The chain begins with a phenylalanine, and in the modelled complex that aromatic ring lies exposed at one end of the binding site, where a binder can cover it. The target is a LysR family transcriptional regulator from Pseudomonadota, possibly one domain of it. Beyond the phenylalanine runs a long helix whose exposed face mixes greasy side chains with arginines and glutamines.

Target: FDSAALDCLAALADELGFERAALRLAITQSAVSQRMRALEAQVGQPLVVRSRPLRLTEAGKVLLRFARQMQALQVDVARVLGERVAP

The binder is a small helical protein of 93 residues.

Starting design: LSFSDPEDVALYREGQEVGAAGSEAEREAFRRRFRARGLSAEEVADYVLAQIDIYENLFRELPGASERFRRMLRAQIAKLRRFAQLLAEMAAQ

All structures and binding outcomes here are computed, not measured in a laboratory.

In the starting model, the binder's helix 3 lies along the target's long helix. Its Tyr47, Ala50, Gln51, Ile54, Tyr55 and Leu58 cover a strip from target Val77 to Phe66, Leu63 and Phe1. Binder Phe69 and Met72, on helix 4, also cover Phe1. Charge pairs flank the strip: binder Glu43 with target Arg84, and binder Glu61 with target Arg65. Each step below changes several binder residues at once and is compared with the running best, which at first is this design.

## Step 1: F3W + A50K + L58V

Together, these mutations underperform the running best in silico, and it stays in place. Loop residue Phe3 packs on target Val77 and Leu81, whereas Trp3 packs on Gln74 instead. On helix 3, Lys50 still reaches Leu73, as Ala50 does. Leu58 covers Phe1, Leu63 and Phe66, but Val58 keeps only Phe66. A likely factor is valine's smaller size, which leaves greasy surface uncovered, though the step does not isolate it.

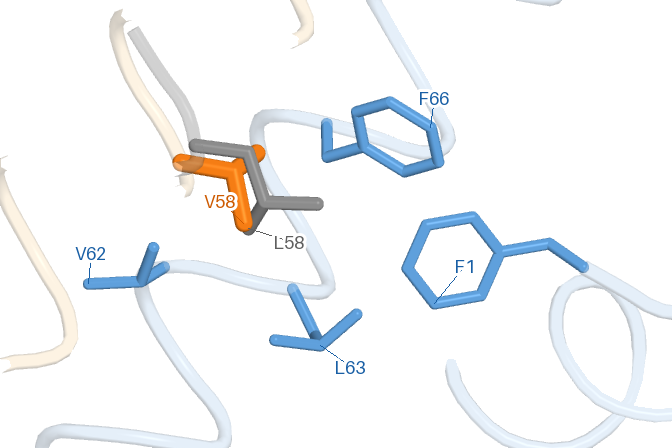
L58V in close-up, old side chain gray and new one orange, with target Phe1, Val62, Leu63 and Phe66 in blue. The close-ups each come from a single predicted structure, whose polar contacts are dashed; the discussion ignores those that don't recur across predictions.

## Step 2: L1V + E43D + E61Q

Predicted binding is essentially unchanged, and the running best is kept. At the binder's first residue, Val1 gains packing on target Leu81. On helix 3, Asp43 loses the salt bridge to Arg84 and packs on Leu81. Gln61 still packs on Val62 and replaces Glu61's salt bridge to Arg65 with a hydrogen bond. Glutamine is uncharged but still polar, which may be why the exchange costs little here.

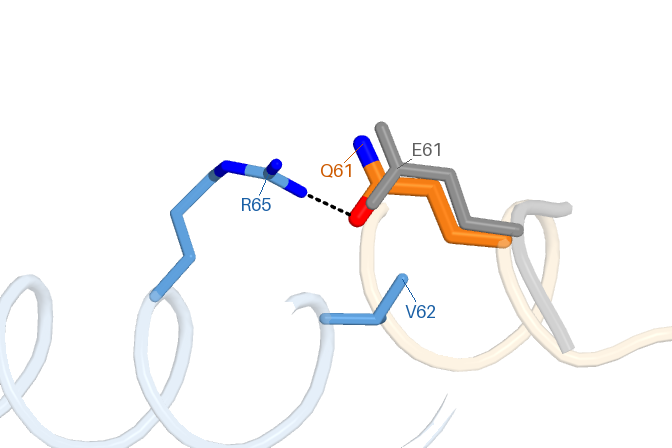
E61Q in close-up, with target Val62 and Arg65.

## Step 3: Y55L + L58R + F69Y

This set is predicted to be strongly damaging, and none of it is carried forward. In the running best, helix 3 residue Tyr55 packs on target Phe66 and Met70, Leu58 on Phe1, Leu63 and Phe66, and helix 4 residue Phe69 on Phe1, Gln42 and Val43. The model cannot place the variant reliably, so its new contacts are unknown. Arg58 would bring a positive charge to a greasy patch, a plausible cause of trouble, but the other two mutations could share the blame.

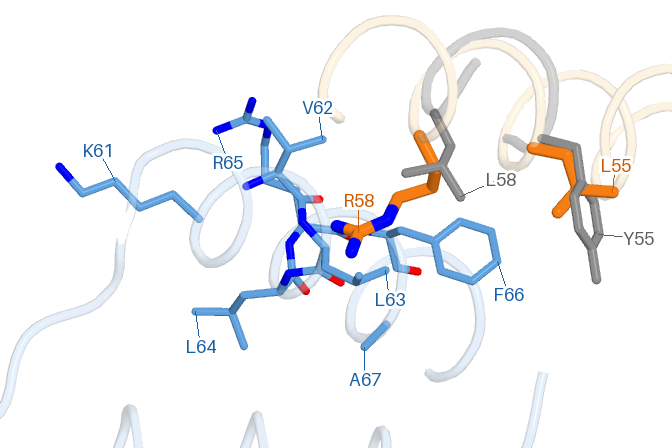
L58R and Y55L, with the variant laid onto the earlier design's pose, near target Lys61, Val62, Leu63, Leu64, Arg65, Phe66 and Ala67.

## Step 4: S2N + G38K + E61Y

Predicted affinity falls, so the running best stands. Loop residue 2 has no steady target contact before or after, and Lys38 loses glycine's faint touch on target Arg84. Tyr61 gives up the salt bridge to Arg65 and only grazes Val62. Elsewhere, the binder's Glu43–Arg84 salt bridge and Ser66's backbone bond to Val43 disappear, while Pro63 gains a backbone hydrogen bond to Gln45. Lost charge alone is a weak explanation, since E61Q also removes it; tyrosine's bulk may matter more.

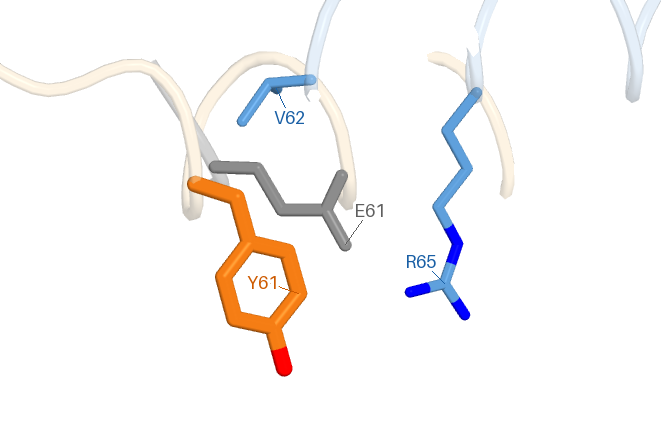
E61Y in close-up, with target Val62 and Arg65.

## Step 5: E43D + A50I + G64S

The model sees no real difference, and the running best remains. This time Asp43 keeps the salt bridge to target Arg84, and Ile50 packs on Leu73 just as Ala50 does. In the loop after helix 3, Ser64 only brushes Gln45, losing the backbone hydrogen bond that Gly64 makes. Aspartate carries the same negative charge as glutamate, which probably helps position 43 to accept the change.

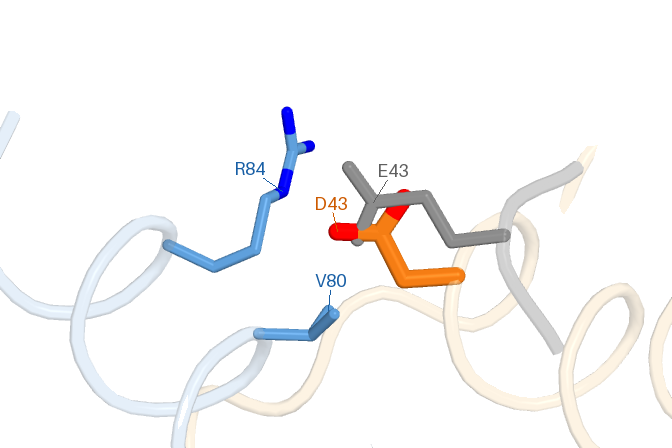
E43D in close-up, with target Val80 and Arg84.

## Step 6: S40F + Q51E + L58S

The combination underperforms in silico and is set aside. Loop residue Phe40 loses serine's slight touch on target Arg84. Glu51 keeps Met70 but loses Leu73. Ser58 holds Phe66 and gains a hydrogen bond to Gln69, at the expense of Phe1 and Leu63. The pose shifts: binder Phe59 now covers Phe1, Val62 and Leu63, while Glu61 loses both Val62 and Arg65. Serine is small and polar, so it probably serves this greasy patch less well than leucine.

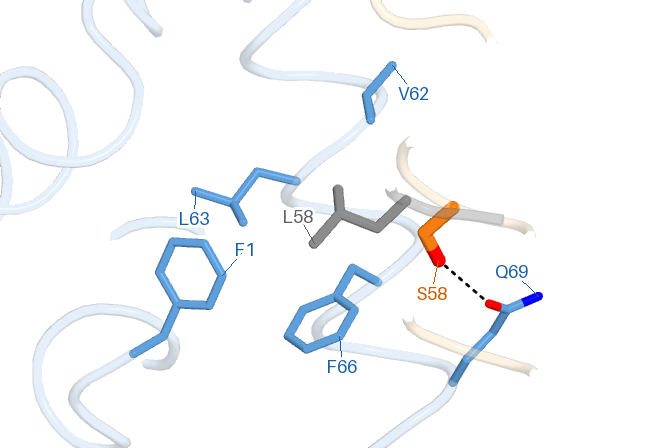
L58S in close-up, with target Phe1, Val62, Leu63, Phe66 and Gln69.

## Step 7: L1I + L39H + Y47W

Predicted binding holds level, with no gain to carry forward. Ile1 merely grazes target Val77, and His39, in the loop before helix 3, drops a faint touch on Leu81. Trp47 retains Tyr47's packing on Leu73 and Val77, and its side chain adds a hydrogen bond to the backbone of Leu73. The pose moves, and binder Glu43 loses Arg84. Tryptophan is another large aromatic residue, which may explain why the packing survives.

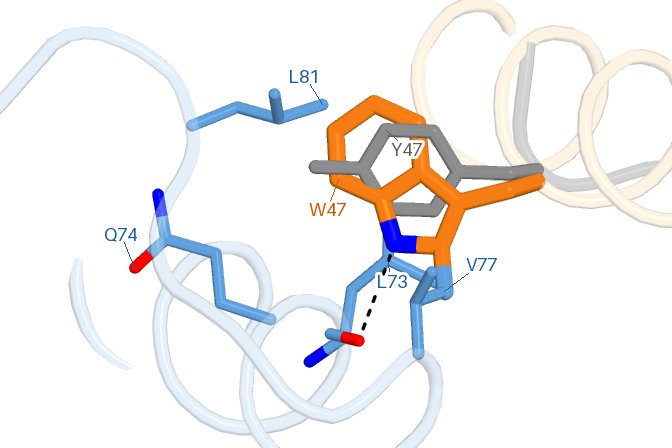
Y47W in close-up, with target Leu73, Gln74, Val77 and Leu81.

## Step 8: Q51A + L62V + F69L

These mutations are jointly tolerated in the prediction, but the running best is not replaced. Ala51 barely meets target Met70 and Leu73, and loop residue Val62 no longer packs on Ala59. Leu69 keeps Val43 but loses Phe1 and Gln42. Binder Gly64 and Ser66 lose their backbone bonds, while Pro63 gains one to Gln45 and packs on Glu58 and Ala59. Those new loop contacts may offset some of the losses.

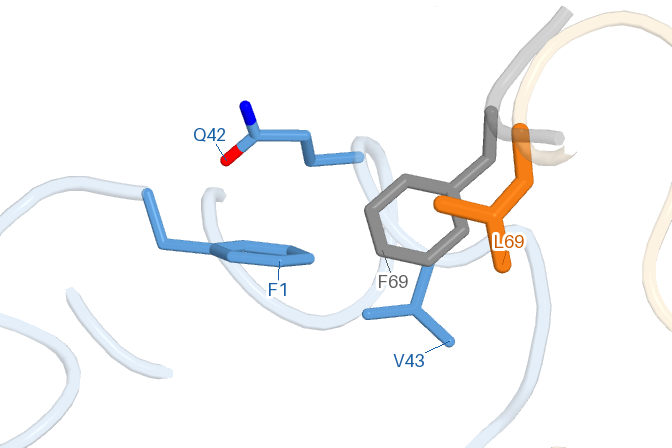
F69L in close-up, with target Phe1, Gln42 and Val43.

## Step 9: E43W + I54F + S66I

Predicted affinity drops sharply, and the running best is retained. Before the change, Glu43 pairs with target Arg84, Ile54 packs on Phe66, Gln69, Met70 and Leu73 in the middle of the helix 3 strip, and Ser66 shares a backbone bond with Val43. The variant has no trustworthy placement, so its contacts cannot be compared. Phenylalanine's larger ring may crowd the site that isoleucine fills, but the step does not separate the three.

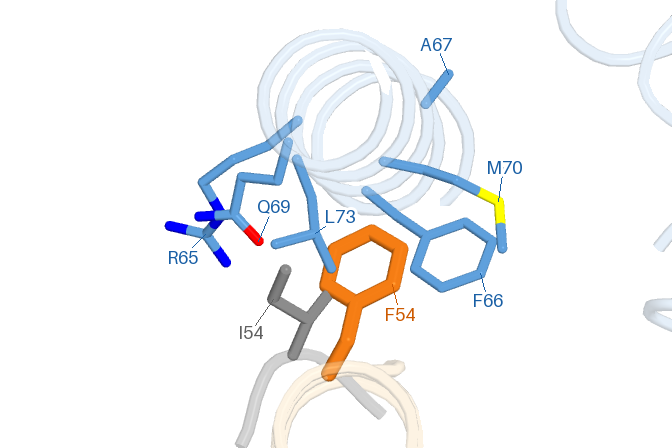
I54F in close-up, with target Arg65, Phe66, Ala67, Gln69, Met70 and Leu73.

## Step 10: F3A + L39D + S40V

The trio outperforms the running best in silico and becomes the new one, so all three mutations are carried forward. Ala3 abandons Phe3's packing on target Val77 and Leu81, and Asp39 gives up a faint touch on Leu81. Val40 packs on Val80, where Ser40 only grazed Arg84. The pose shifts: binder Asp8 reaches Ala78 and Leu81, and Tyr12 reaches Leu73, while Tyr47, Ala50 and Ile54 leave Leu73. Greasy valine against greasy Val80 is a sensible match, but the gain belongs to the set.

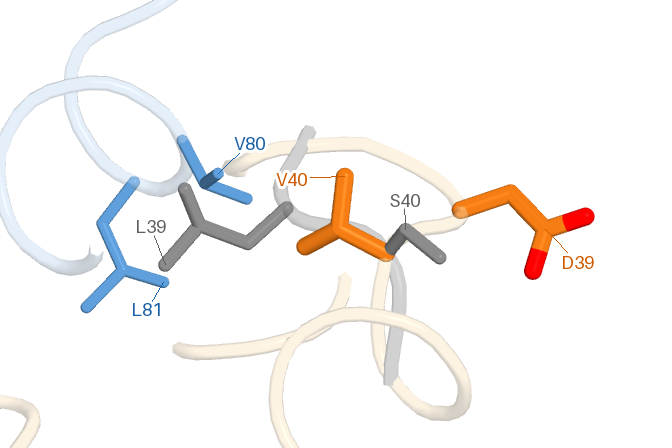
S40V and L39D, with the old binder laid onto the new pose, near target Val80 and Leu81.

## Step 11: S4P + R37Q + L62I

Against the new running best, predicted binding is reduced, and the mutations are dropped. Loop residue Pro4 packs on target Val75 and Ala78, which Ser4 only brushes. At the end of helix 2, Gln37 packs on Leu81 but loses the hydrogen bond that Arg37's side chain makes to that residue's backbone. Ile62 keeps Ala59 and Val62 and adds Val43. With contacts both gained and lost, the model offers no clear reason for the decline.

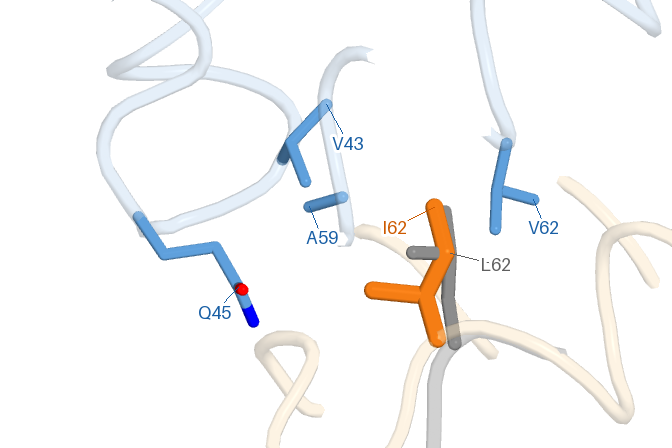
L62I in close-up, with target Val43, Gln45, Ala59 and Val62.

## Step 12: V44F + Y55V + L58I

The prediction is a severe loss, and the running best continues unchanged. On helix 3, Val44 only grazes target Val80 and Leu81, but Tyr55 packs on Phe66 and Met70, and Leu58 on Phe1, Leu63 and Phe66. No dependable pose emerges for the variant. Y55V removes an aromatic ring from beside Phe66 and Met70, which may well contribute, although V44F and L58I are not ruled out.

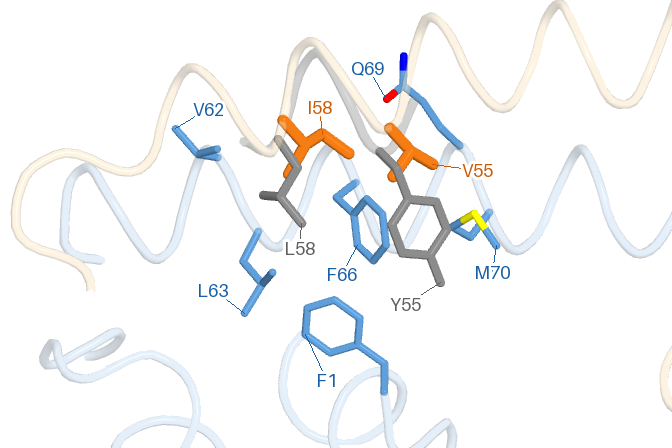
L58I and Y55V, with the variant laid onto the earlier design's pose, near target Phe1, Val62, Leu63, Phe66, Gln69 and Met70.

## Step 13: D8N + R37P + L62G

This combination is predicted to be heavily damaging and is rejected. Loop residue Asn8 keeps target Ala78 and Leu81 and adds a side-chain hydrogen bond to the backbone of Ala78. Pro37 loses Leu81, and Gly62 loses Ala59 and Val62. As the pose shifts, binder Val40 leaves Val80, Tyr47 leaves Val77 and Gln51 leaves Met70, outweighing some new contacts. Glycine has no side chain with which to cover a greasy patch, a probable part of the cost.

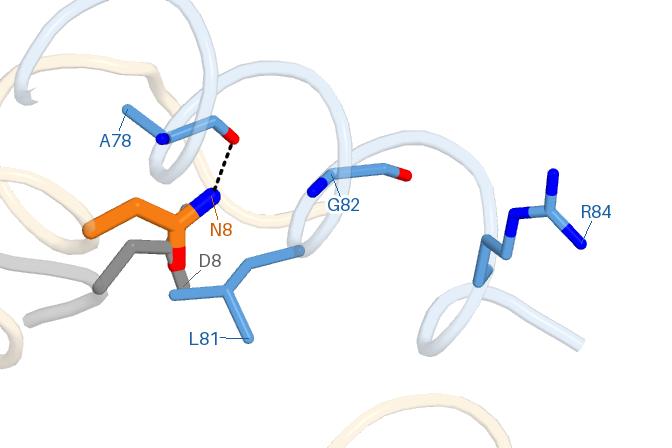
D8N in close-up, with target Ala78, Leu81, Gly82 and Arg84.

## Step 14: R37Q + E61S + S66K

Predicted affinity increases, and all three mutations enter the running best. Gln37 only skims target Leu81, and Ser61 keeps Val62 while losing the salt bridge to Arg65. Lys66 retains the backbone bond to Val43, packs on Val43 and Gly44, and directs its side-chain hydrogen bond to the backbone of Ala41 instead of Gln42. Farther away, binder Ser2 and Ala3 gain backbone bonds to Gln71 and Asp7, while Asp8 and Tyr12 lose contacts. Lysine's length may help it cover more of the loop, but its share of the gain is not isolated.

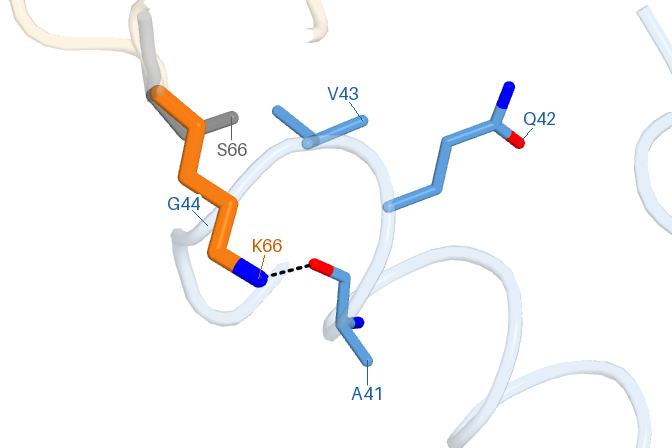
S66K in close-up, with target Ala41, Gln42, Val43 and Gly44.

## Step 15: A3I + F69Q + M72S

The set falls far below the running best in silico, and none of it is kept. Ala3 now packs on target Leu6 and Asp7, with a backbone bond to Asp7. Phe69 covers Phe1, Gln42 and Val43, and Met72 also covers Phe1. The variant's pose is too uncertain to read. Two polar replacements beside Phe1 probably weaken its greasy cover, though A3I may also do harm.

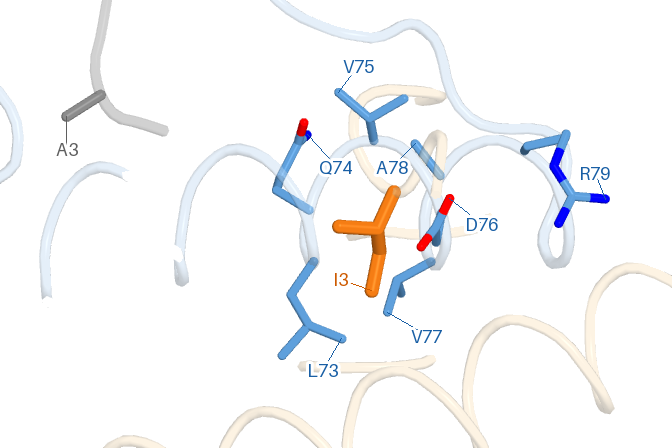
A3I, with the variant laid onto the earlier design's pose, near target Leu73, Gln74, Val75, Asp76, Val77, Ala78 and Arg79.

## Step 16: S2T + F34E + E43T

Predicted binding is reduced, leaving the running best in place. Thr2 loses Ser2's hydrogen bonds to target Asp7 and Gln71. On helix 2, Glu34 loses Phe34's packing on Leu81. Thr43 gives up the salt bridge to Arg79 but packs on Val80, Leu81 and Arg84 and hydrogen-bonds to Arg84. The pose shifts, and binder Ala3 and Ser4 lose contacts with Asp7 and Gln74. A charged glutamate is a poor substitute for an aromatic ring beside Leu81, a likely contributor.

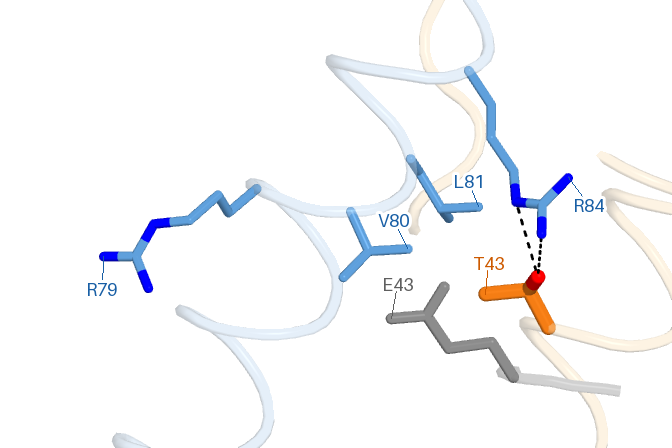
E43T in close-up, with target Arg79, Val80, Leu81 and Arg84.

## What this target wants from a binder

The overall best is the design from step 14, predicted to bind better than the start. It carries F3A, R37Q, L39D, S40V, E61S and S66K.

Final design: LSASDPEDVALYREGQEVGAAGSEAEREAFRRRFRAQGDVAEEVADYVLAQIDIYENLFRSLPGAKERFRRMLRAQIAKLRRFAQLLAEMAAQ

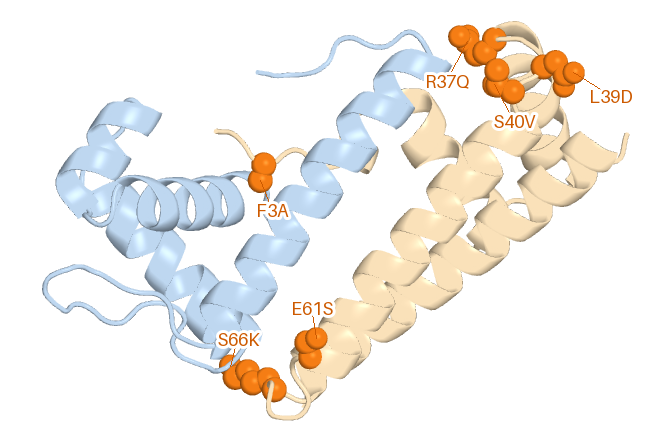
The whole final complex, target pale blue and binder pale orange, with the side chains that differ from the start as orange spheres.

The predictions favor a greasy, well-fitted core on helix 3. Leucine at 58 covers target Phe1, Leu63 and Phe66; valine, serine, isoleucine and arginine there all appear in sets that lose. Tyrosine at 55, against Phe66 and Met70, and isoleucine at 54 also look worth keeping, though their replacements were never tested alone. Position 47 suits a large aromatic residue, either tyrosine or tryptophan.

Around Phe1, the predictions favor greasy side chains at 69 and 72. Leucine at 69 is tolerated, whereas tyrosine and glutamine occur in strongly damaging sets. Leucine or valine at 62 is preferable to glycine, and isoleucine's result there is unexplained.

The edges are more forgiving. Position 43 accepts glutamate or aspartate, while tryptophan and threonine appear in losing sets. Position 61 does not need a charge: glutamine is tolerated and serine belongs to a winning set, but tyrosine does not fare well. Small alanine at 3, valine at 40 and lysine at 66 each arrive in a successful combination, so their individual value remains open. The same caution applies to glutamine at 37, which appears in both a losing and a winning set.

The main things to avoid are charge or lost bulk in the greasy strip, and oversized replacements where the fit is already close.